# Editing a nanobody against a DUF2795 protein

The nanobody covered a mostly helical surface of its target, a DUF2795 domain-containing protein from Micrococcales. Isoleucines, alanines and cysteines formed a nonpolar patch there, bordered by polar and charged residues.

Target sequence: MSTVHGAGGADPEATLAADLAGLRVALAEHPFPTRQDDLIAACIGRGVPARLCCRLSRLTRTREYASMAEVCADIVRVEEEAHALDG

Starting nanobody: QVQLQESGGGLVQAGGSLRLSCTYSGQISSIRILGWFRQAPGKERETVATIWVSSGSTQYADAVKGRFTISRDNAKDTVYLEMNSLKPEDTAVYYCASFNIDSRGDASINWGQGTQVTVSS

In silico complex, binder last:
Amino acid sequence: MSTVHGAGGADPEATLAADLAGLRVALAEHPFPTRQDDLIAACIGRGVPARLCCRLSRLTRTREYASMAEVCADIVRVEEEAHALDG
Amino acid sequence: QVQLQESGGGLVQAGGSLRLSCTYSGQISSIRILGWFRQAPGKERETVATIWVSSGSTQYADAVKGRFTISRDNAKDTVYLEMNSLKPEDTAVYYCASFNIDSRGDASINWGQGTQVTVSS
């Protein structure tokens, strides 16, 4: 059963922060350097909420990430760009 | 929703070969990634191989590189795992999974029921 998304007072910035925290936990022992495909596969295998995999799926496939901080920064950049384009 | 059904598992001698199949159905236009995962008794589930539906780009776990090949037949709505040079450590239940994004942008993950692969020495 899917939950009601966007109902109530969910803040997009708070939701992003929670998703990043969840990703940090899920990928705490993930080896670096890494790429999008490895990140998504690891997250699917660990059974994380699909929303977190969705955050990763929006990253550039060819970029190599040296750390989780770089991954999180890029997720933030993609979210900011999506908001700018949608108005 | 996407439904997934694995087949092709069995008992095979070390050094042998086996091909697993996974037929997918339902909202198949939503599928972005198809993958094979495995779980041995007492171990965590691990990634084996994935394929991006749109580009055909593939990824493999280090333990299977050069031995396993993931491929997709669009006409049959089937993803395959060709396993060569099998080792006893490849013994596991193998699962097919899909990562989906529907037309509303909602993400989901669907799993098959699994197929047993046993590699005897």

Numbering is sequential along each chain and follows no antibody scheme. The binder's framework residues Phe37, Thr47 and Trp111 covered target Ala41, Ile44 and Gly45, while its three variable loops, CDR1 to CDR3, reached the surrounding surface. All structures and outcomes were computed, and none was measured. Each mutant was compared with its parent, the best design up to that point.

## Mutant 1

Following the edits serine 55 to tryptophan, alanine 107 to methionine and isoleucine 109 to histidine, the complex showed greatly impaired predicted binding. In the parent's CDR3, Ala107 lay against target Ala50 and Cys54, and Ile109 against target Ile44 and Ala50. The mutant could not be placed reliably. Extra bulk or polarity may have disturbed this nonpolar fit, but no edit was isolated.

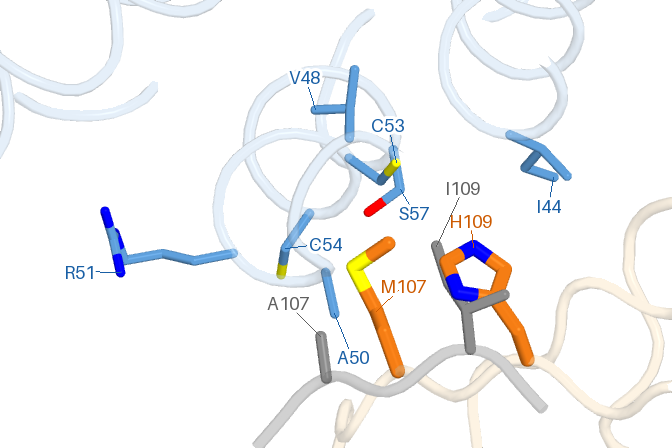
Binder alanine 107 to methionine and isoleucine 109 to histidine, with old side chains gray, new ones orange, and target residues including Ile44, Ala50 and Cys54 blue. These views use one predicted model apiece and draw its polar contacts as dashes; the text follows the consensus of the predictions, so the two can differ.

## Mutant 2

With isoleucine 109 to methionine, the binder was expected to hold the target far less avidly. Methionine is also nonpolar, yet no dependable binding arrangement emerged. This suggested that the fit against target Ile44 and Ala50 relied on isoleucine's branched, less flexible shape.

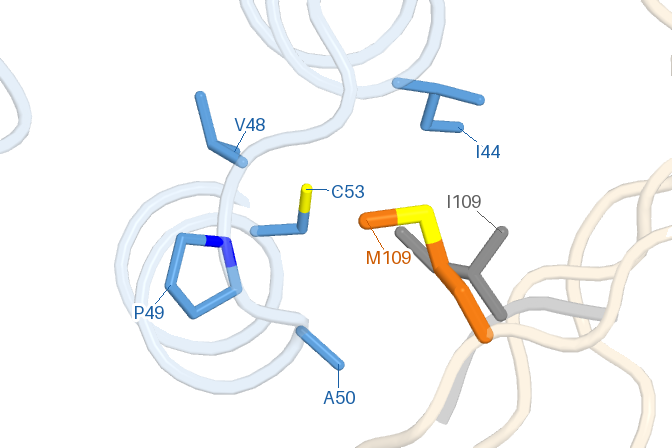
Binder isoleucine 109 to methionine, beside target Ile44, Ala50 and Cys53.

## Mutant 3

For the combination of serine 55 to glycine, aspartate 106 to asparagine and alanine 107 to glycine, predicted affinity stayed about the same. Binder positions 55 and 106 had made little or no contact. Gly107, lacking alanine's methyl group, only grazed target Ala50 and Cys54, apparently at little cost. The parent was retained.

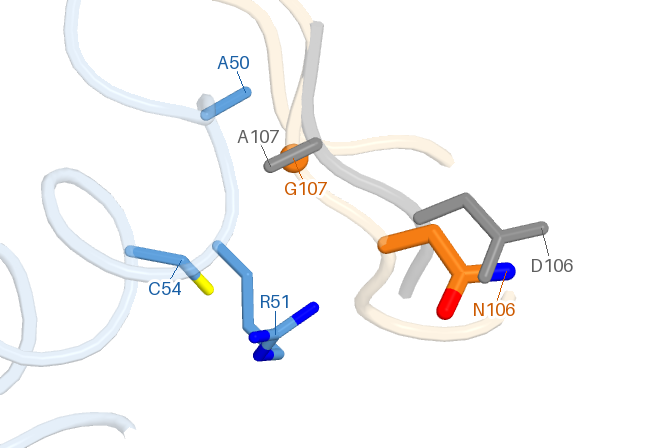
Binder alanine 107 to glycine and aspartate 106 to asparagine, with target Ala50, Arg51 and Cys54.

## Mutant 4

Isoleucine 33 to phenylalanine with serine 108 to proline left modelled affinity severely compromised. The parent's Ile33, in CDR1, rested on target Ile40, while its Ser108 brushed target Ala50. The mutant's position was uncertain. Either an ill-fitting aromatic ring or proline's restriction of the CDR3 backbone could have been responsible.

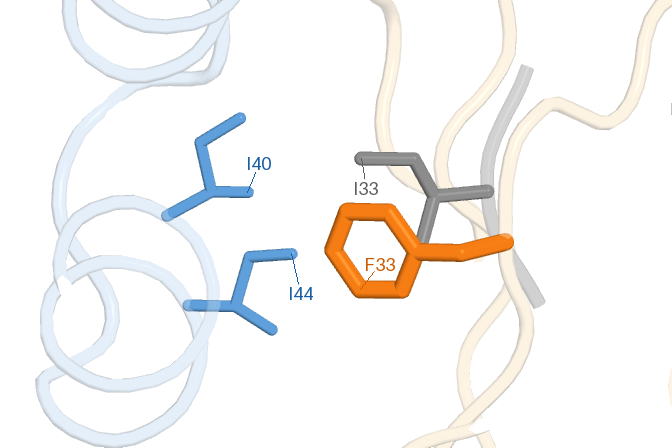
Binder isoleucine 33 to phenylalanine, beside target Ile40 and Ile44.

## Mutant 5

Engineered into the parent, serine 57 to tryptophan and alanine 107 to isoleucine greatly loosened predicted binding. Binder Ser57, in CDR2, had just reached target Asp37, and binder Ala107 had fitted against target Ala50 and Cys54. Both replacements were larger, so crowding was plausible, though there was no trustworthy complex to inspect.

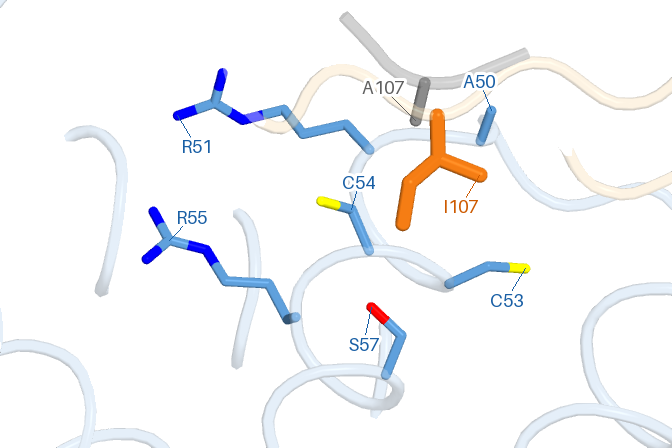
Binder alanine 107 to isoleucine, overlaid on the parent's pose near target Ala50 and Cys54.

## Mutant 6

When serine 55 to tyrosine, isoleucine 101 to tyrosine and serine 108 to tyrosine were together set against the parent, the predicted binding advantage lay heavily with the parent. The original residues had only skimmed the target: Ser55 at Arg61, Ile101 at Cys54 and Ser57, and Ser108 at Ala50. The mutant found no convincing placement, perhaps because these margins could not accommodate three added rings.

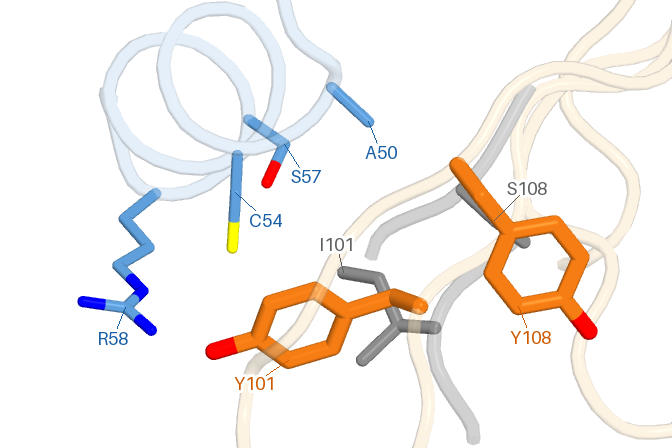
Binder isoleucine 101 to tyrosine and serine 108 to tyrosine, overlaid on the parent's pose near target Ala50, Cys54 and Arg58.

## Mutant 7

Following isoleucine 33 to leucine, tryptophan 52 to lysine and alanine 107 to isoleucine, computed binding was severely impaired. The parent's Trp52, in CDR2, spanned target Gln36, Asp37, Ile40 and Arg61 and hydrogen-bonded to that aspartate. Lysine lacks this broad ring surface, a likely liability. However, the mutant could not be positioned with confidence, and the other edits may have contributed.

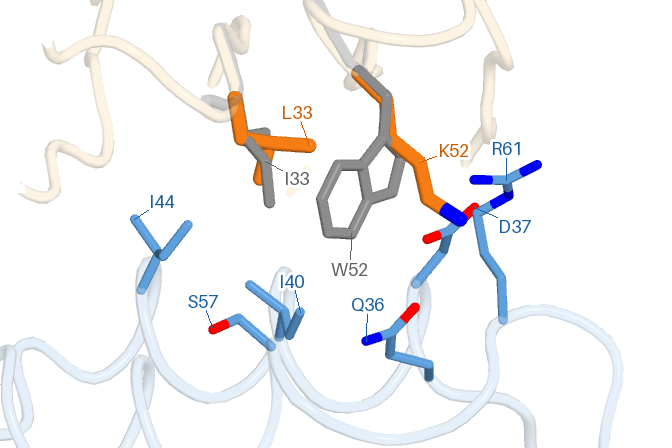
Binder tryptophan 52 to lysine and isoleucine 33 to leucine, overlaid on the parent's pose near target Asp37, Ile40 and Arg61.

## Mutant 8

With arginine 32 to isoleucine, serine 54 to aspartate and isoleucine 101 to aspartate, the binder was expected to hold the target far more avidly. Two scarcely engaged binder positions now formed salt bridges, Asp54 in CDR2 with target Arg61 and Asp101 in CDR3 with target Arg58. Binder position 32 made no persistent contact before or after.

Charge pairing probably outweighed the contacts that binder Trp52 lost with target Asp37 and Ile40, although no single edit could be credited. All three were carried forward.

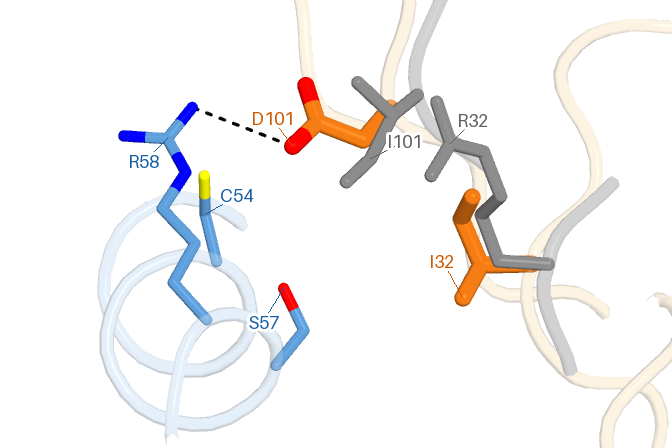
Binder isoleucine 101 to aspartate and arginine 32 to isoleucine, with target Cys54, Ser57 and Arg58.

## Mutant 9

For the mutant combining serine 55 to alanine, glutamine 59 to phenylalanine and serine 108 to aspartate, predicted affinity went down. In the new parent's CDR2, Ser55 hydrogen-bonded to target Arg61, and Gln59 to target Asp38. Their nonpolar replacements lost both bonds, which likely explained the decline. Binder position 108 still only grazed target Ala50.

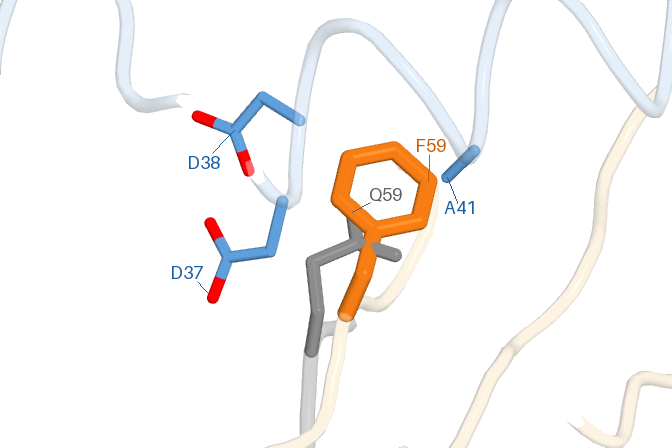
Binder glutamine 59 to phenylalanine, beside target Asp37, Asp38 and Ala41.

## Mutant 10

Glutamine 59 to phenylalanine alone left modelled affinity compromised. The ring lay against target Asp37, Asp38 and Ala41, but could not donate the hydrogen bond that glutamine's amide had given target Asp38. Wider packing seemed a poor exchange for a polar partner on this acidic stretch.

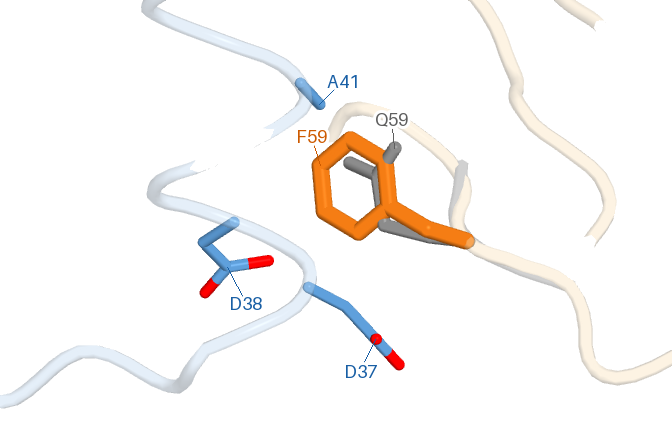
The single binder edit glutamine 59 to phenylalanine, with target Asp37, Asp38 and Ala41.

## Mutant 11

Introduced into the parent, serine 55 to arginine, aspartate 101 to glutamate and serine 108 to isoleucine sharply weakened predicted binding. Binder Arg55 hydrogen-bonded to target Gln36 and formed a salt bridge with target Asp37, but brought positive charge close to target Arg61. The binder lost the salt bridge from Asp54 and the hydrogen bond from Gln59.

Its Glu101 kept the pairing with target Arg58, and its Ile108 stayed peripheral, so repulsion at position 55 was the likeliest cause.

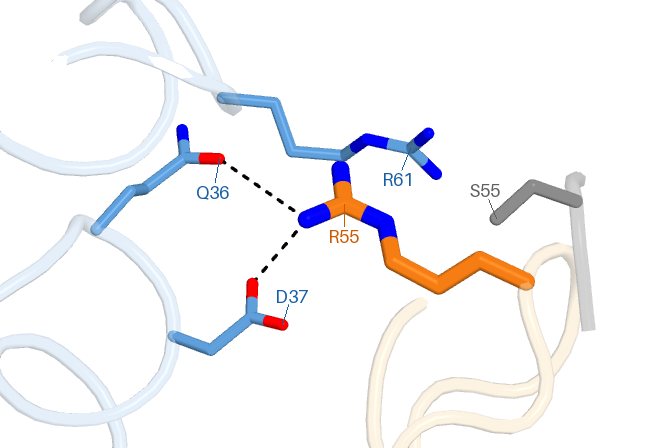
Binder serine 55 to arginine, among target Gln36, Asp37 and Arg61.

## Mutant 12

Comparing serine 55 to aspartate with the parent gave the predicted binding advantage to the mutant. The hydrogen bond to target Arg61 became a salt bridge, while binder Trp52 lost contact with target Ser57. Because the edit stood alone, it supported the inference that this arginine favored additional negative charge nearby. The mutant became the parent.

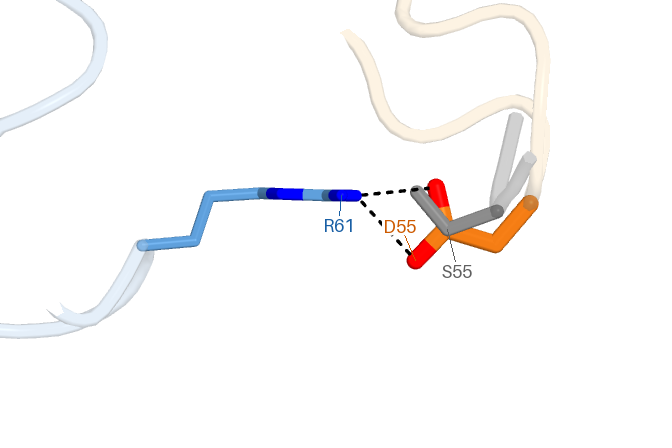
Binder serine 55 to aspartate, beside target Arg61.

## Mutant 13

Following isoleucine 33 to phenylalanine, the complex showed greatly impaired binding in the prediction. The ring kept contact with target Ile40 and also reached target Ile44, and CDR3 gained contacts, but binder framework residue Arg45 lost its hydrogen bond to the backbone of target Gly45. The larger side chain may have shifted the binder, although the contacts did not explain so large a loss.

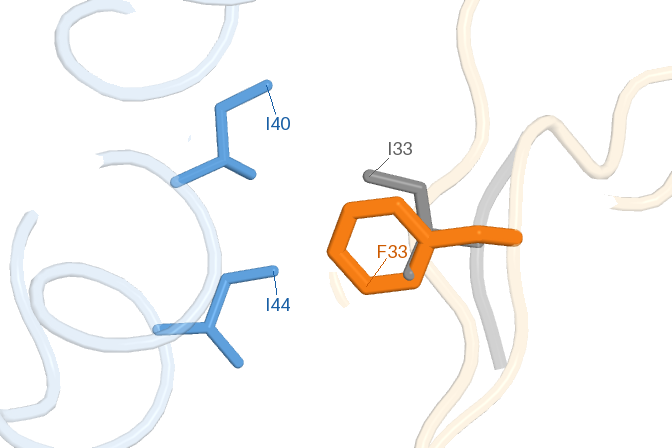
Binder isoleucine 33 to phenylalanine, with target Ile40 and Ile44.

## Mutant 14

With aspartate 106 to histidine, the binder was expected to hold the target much as before. Neither residue at this CDR3 position made lasting contact, which probably explained the tolerance. The edit was not kept.

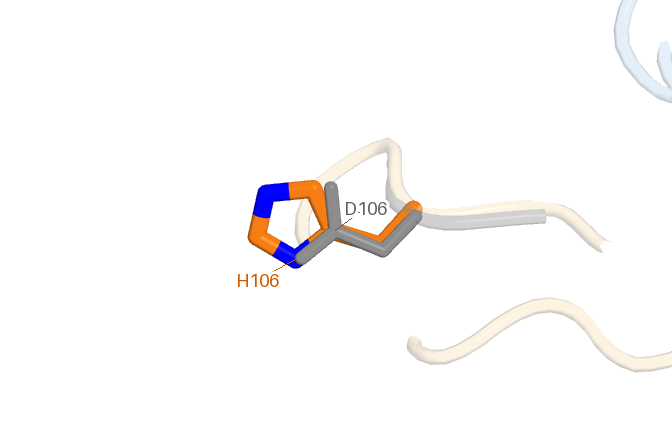
Binder aspartate 106 to histidine, with no target residue near enough to draw.

## Mutant 15

Predicted affinity for the threonine 58 to lysine mutant stayed about the same. Lysine can pair with aspartate, but at this CDR2 position it merely brushed target Asp37, as threonine had, and formed no salt bridge. The parent was retained.

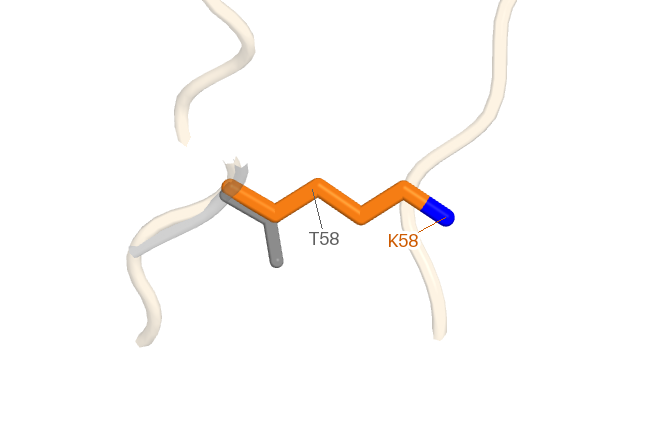
Binder threonine 58 to lysine, with no target residue within drawing range.

## Mutant 16

Aspartate 101 to glutamine with alanine 107 to proline left modelled affinity improved. In this parent, Ala107 contacted only target Ala50, whereas Pro107 also reached target Cys54. The parent's Asp101 lay against that cysteine and no longer paired with target Arg58, so losing its charge may have cost little. Binder Gln101 only skimmed the cysteine.

Proline's compact ring may have added nonpolar packing and steadied CDR3, but the edits were not separated. Both were carried forward.

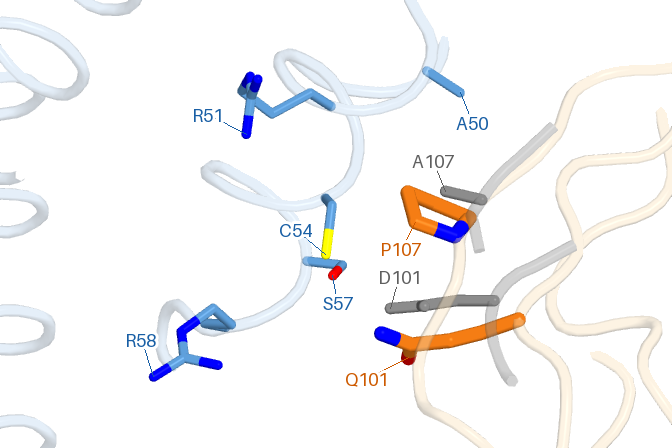
Binder alanine 107 to proline and aspartate 101 to glutamine, near target Ala50, Cys54 and Arg58.

## Mutant 17

Built into the parent, threonine 50 to proline, tryptophan 52 to alanine and serine 108 to proline greatly loosened predicted binding. Binder Thr50 had rested on target Ala41, and binder Trp52 on target Asp37, Ile40 and Arg61. No reliable complex emerged. Removing the large ring probably cost packing, and either proline could have distorted the backbone.

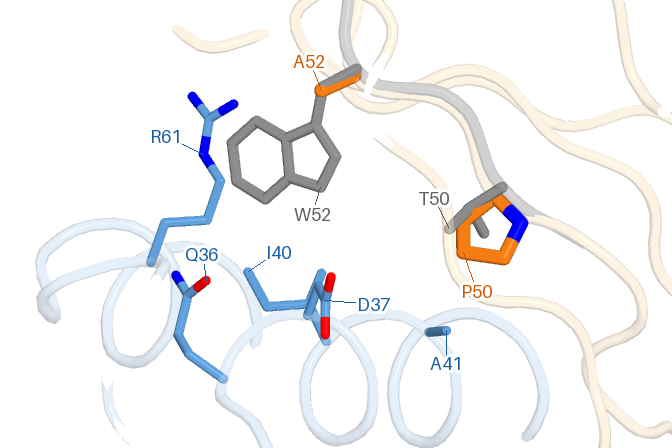
Binder tryptophan 52 to alanine and threonine 50 to proline, overlaid on the parent's pose near target Asp37, Ile40, Ala41 and Arg61.

## The final design and the target's preferences

Mutant 16 was the best design, with predicted binding far better than at the start. Its net edits were arginine 32 to isoleucine, serine 54 to aspartate, serine 55 to aspartate, isoleucine 101 to glutamine and alanine 107 to proline.

Final nanobody: QVQLQESGGGLVQAGGSLRLSCTYSGQISSIIILGWFRQAPGKERETVATIWVDDGSTQYADAVKGRFTISRDNAKDTVYLEMNSLKPEDTAVYYCASFNQDSRGDPSINWGQGTQVTVSS

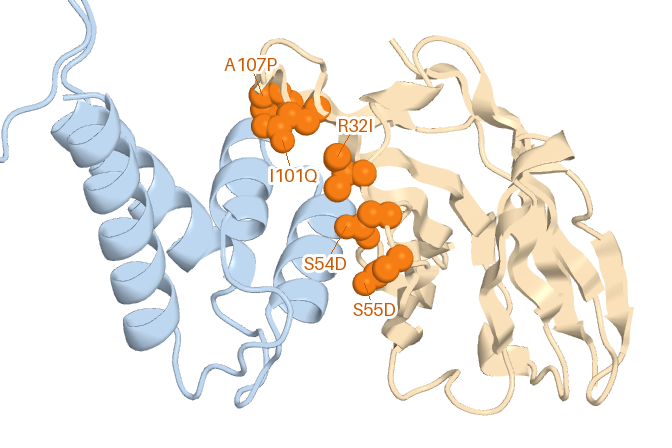
The final complex, with the target pale blue, the binder pale orange and side chains that differ from the start as orange spheres.

Over the target's nonpolar patch, the predictions favored closely fitting side chains: branched Ile33 on target Ile40, branched Ile109 on target Ile44 and Ala50, and a compact residue such as Pro107 on target Ala50 and Cys54. Binder Thr50 and the never-edited Phe37, Thr47, Phe99 and Trp111 completed this cover.

At the polar border, they favored the broad ring of binder Trp52, aspartates at binder positions 54 and 55 facing target Arg61, and a hydrogen-bond donor, Gln59, facing target Asp38. The binder's framework added a salt bridge from Glu44 to target Arg46 and a hydrogen bond from Arg45 to the backbone of target Gly45.

Single edits argued against phenylalanine at binder position 33 or 59 and methionine at 109. Combined edits warned, less conclusively, against positive charge at 55, bulky residues at 107 and removal of Trp52. Overall, the predictions favored matching shape and charge over adding bulk.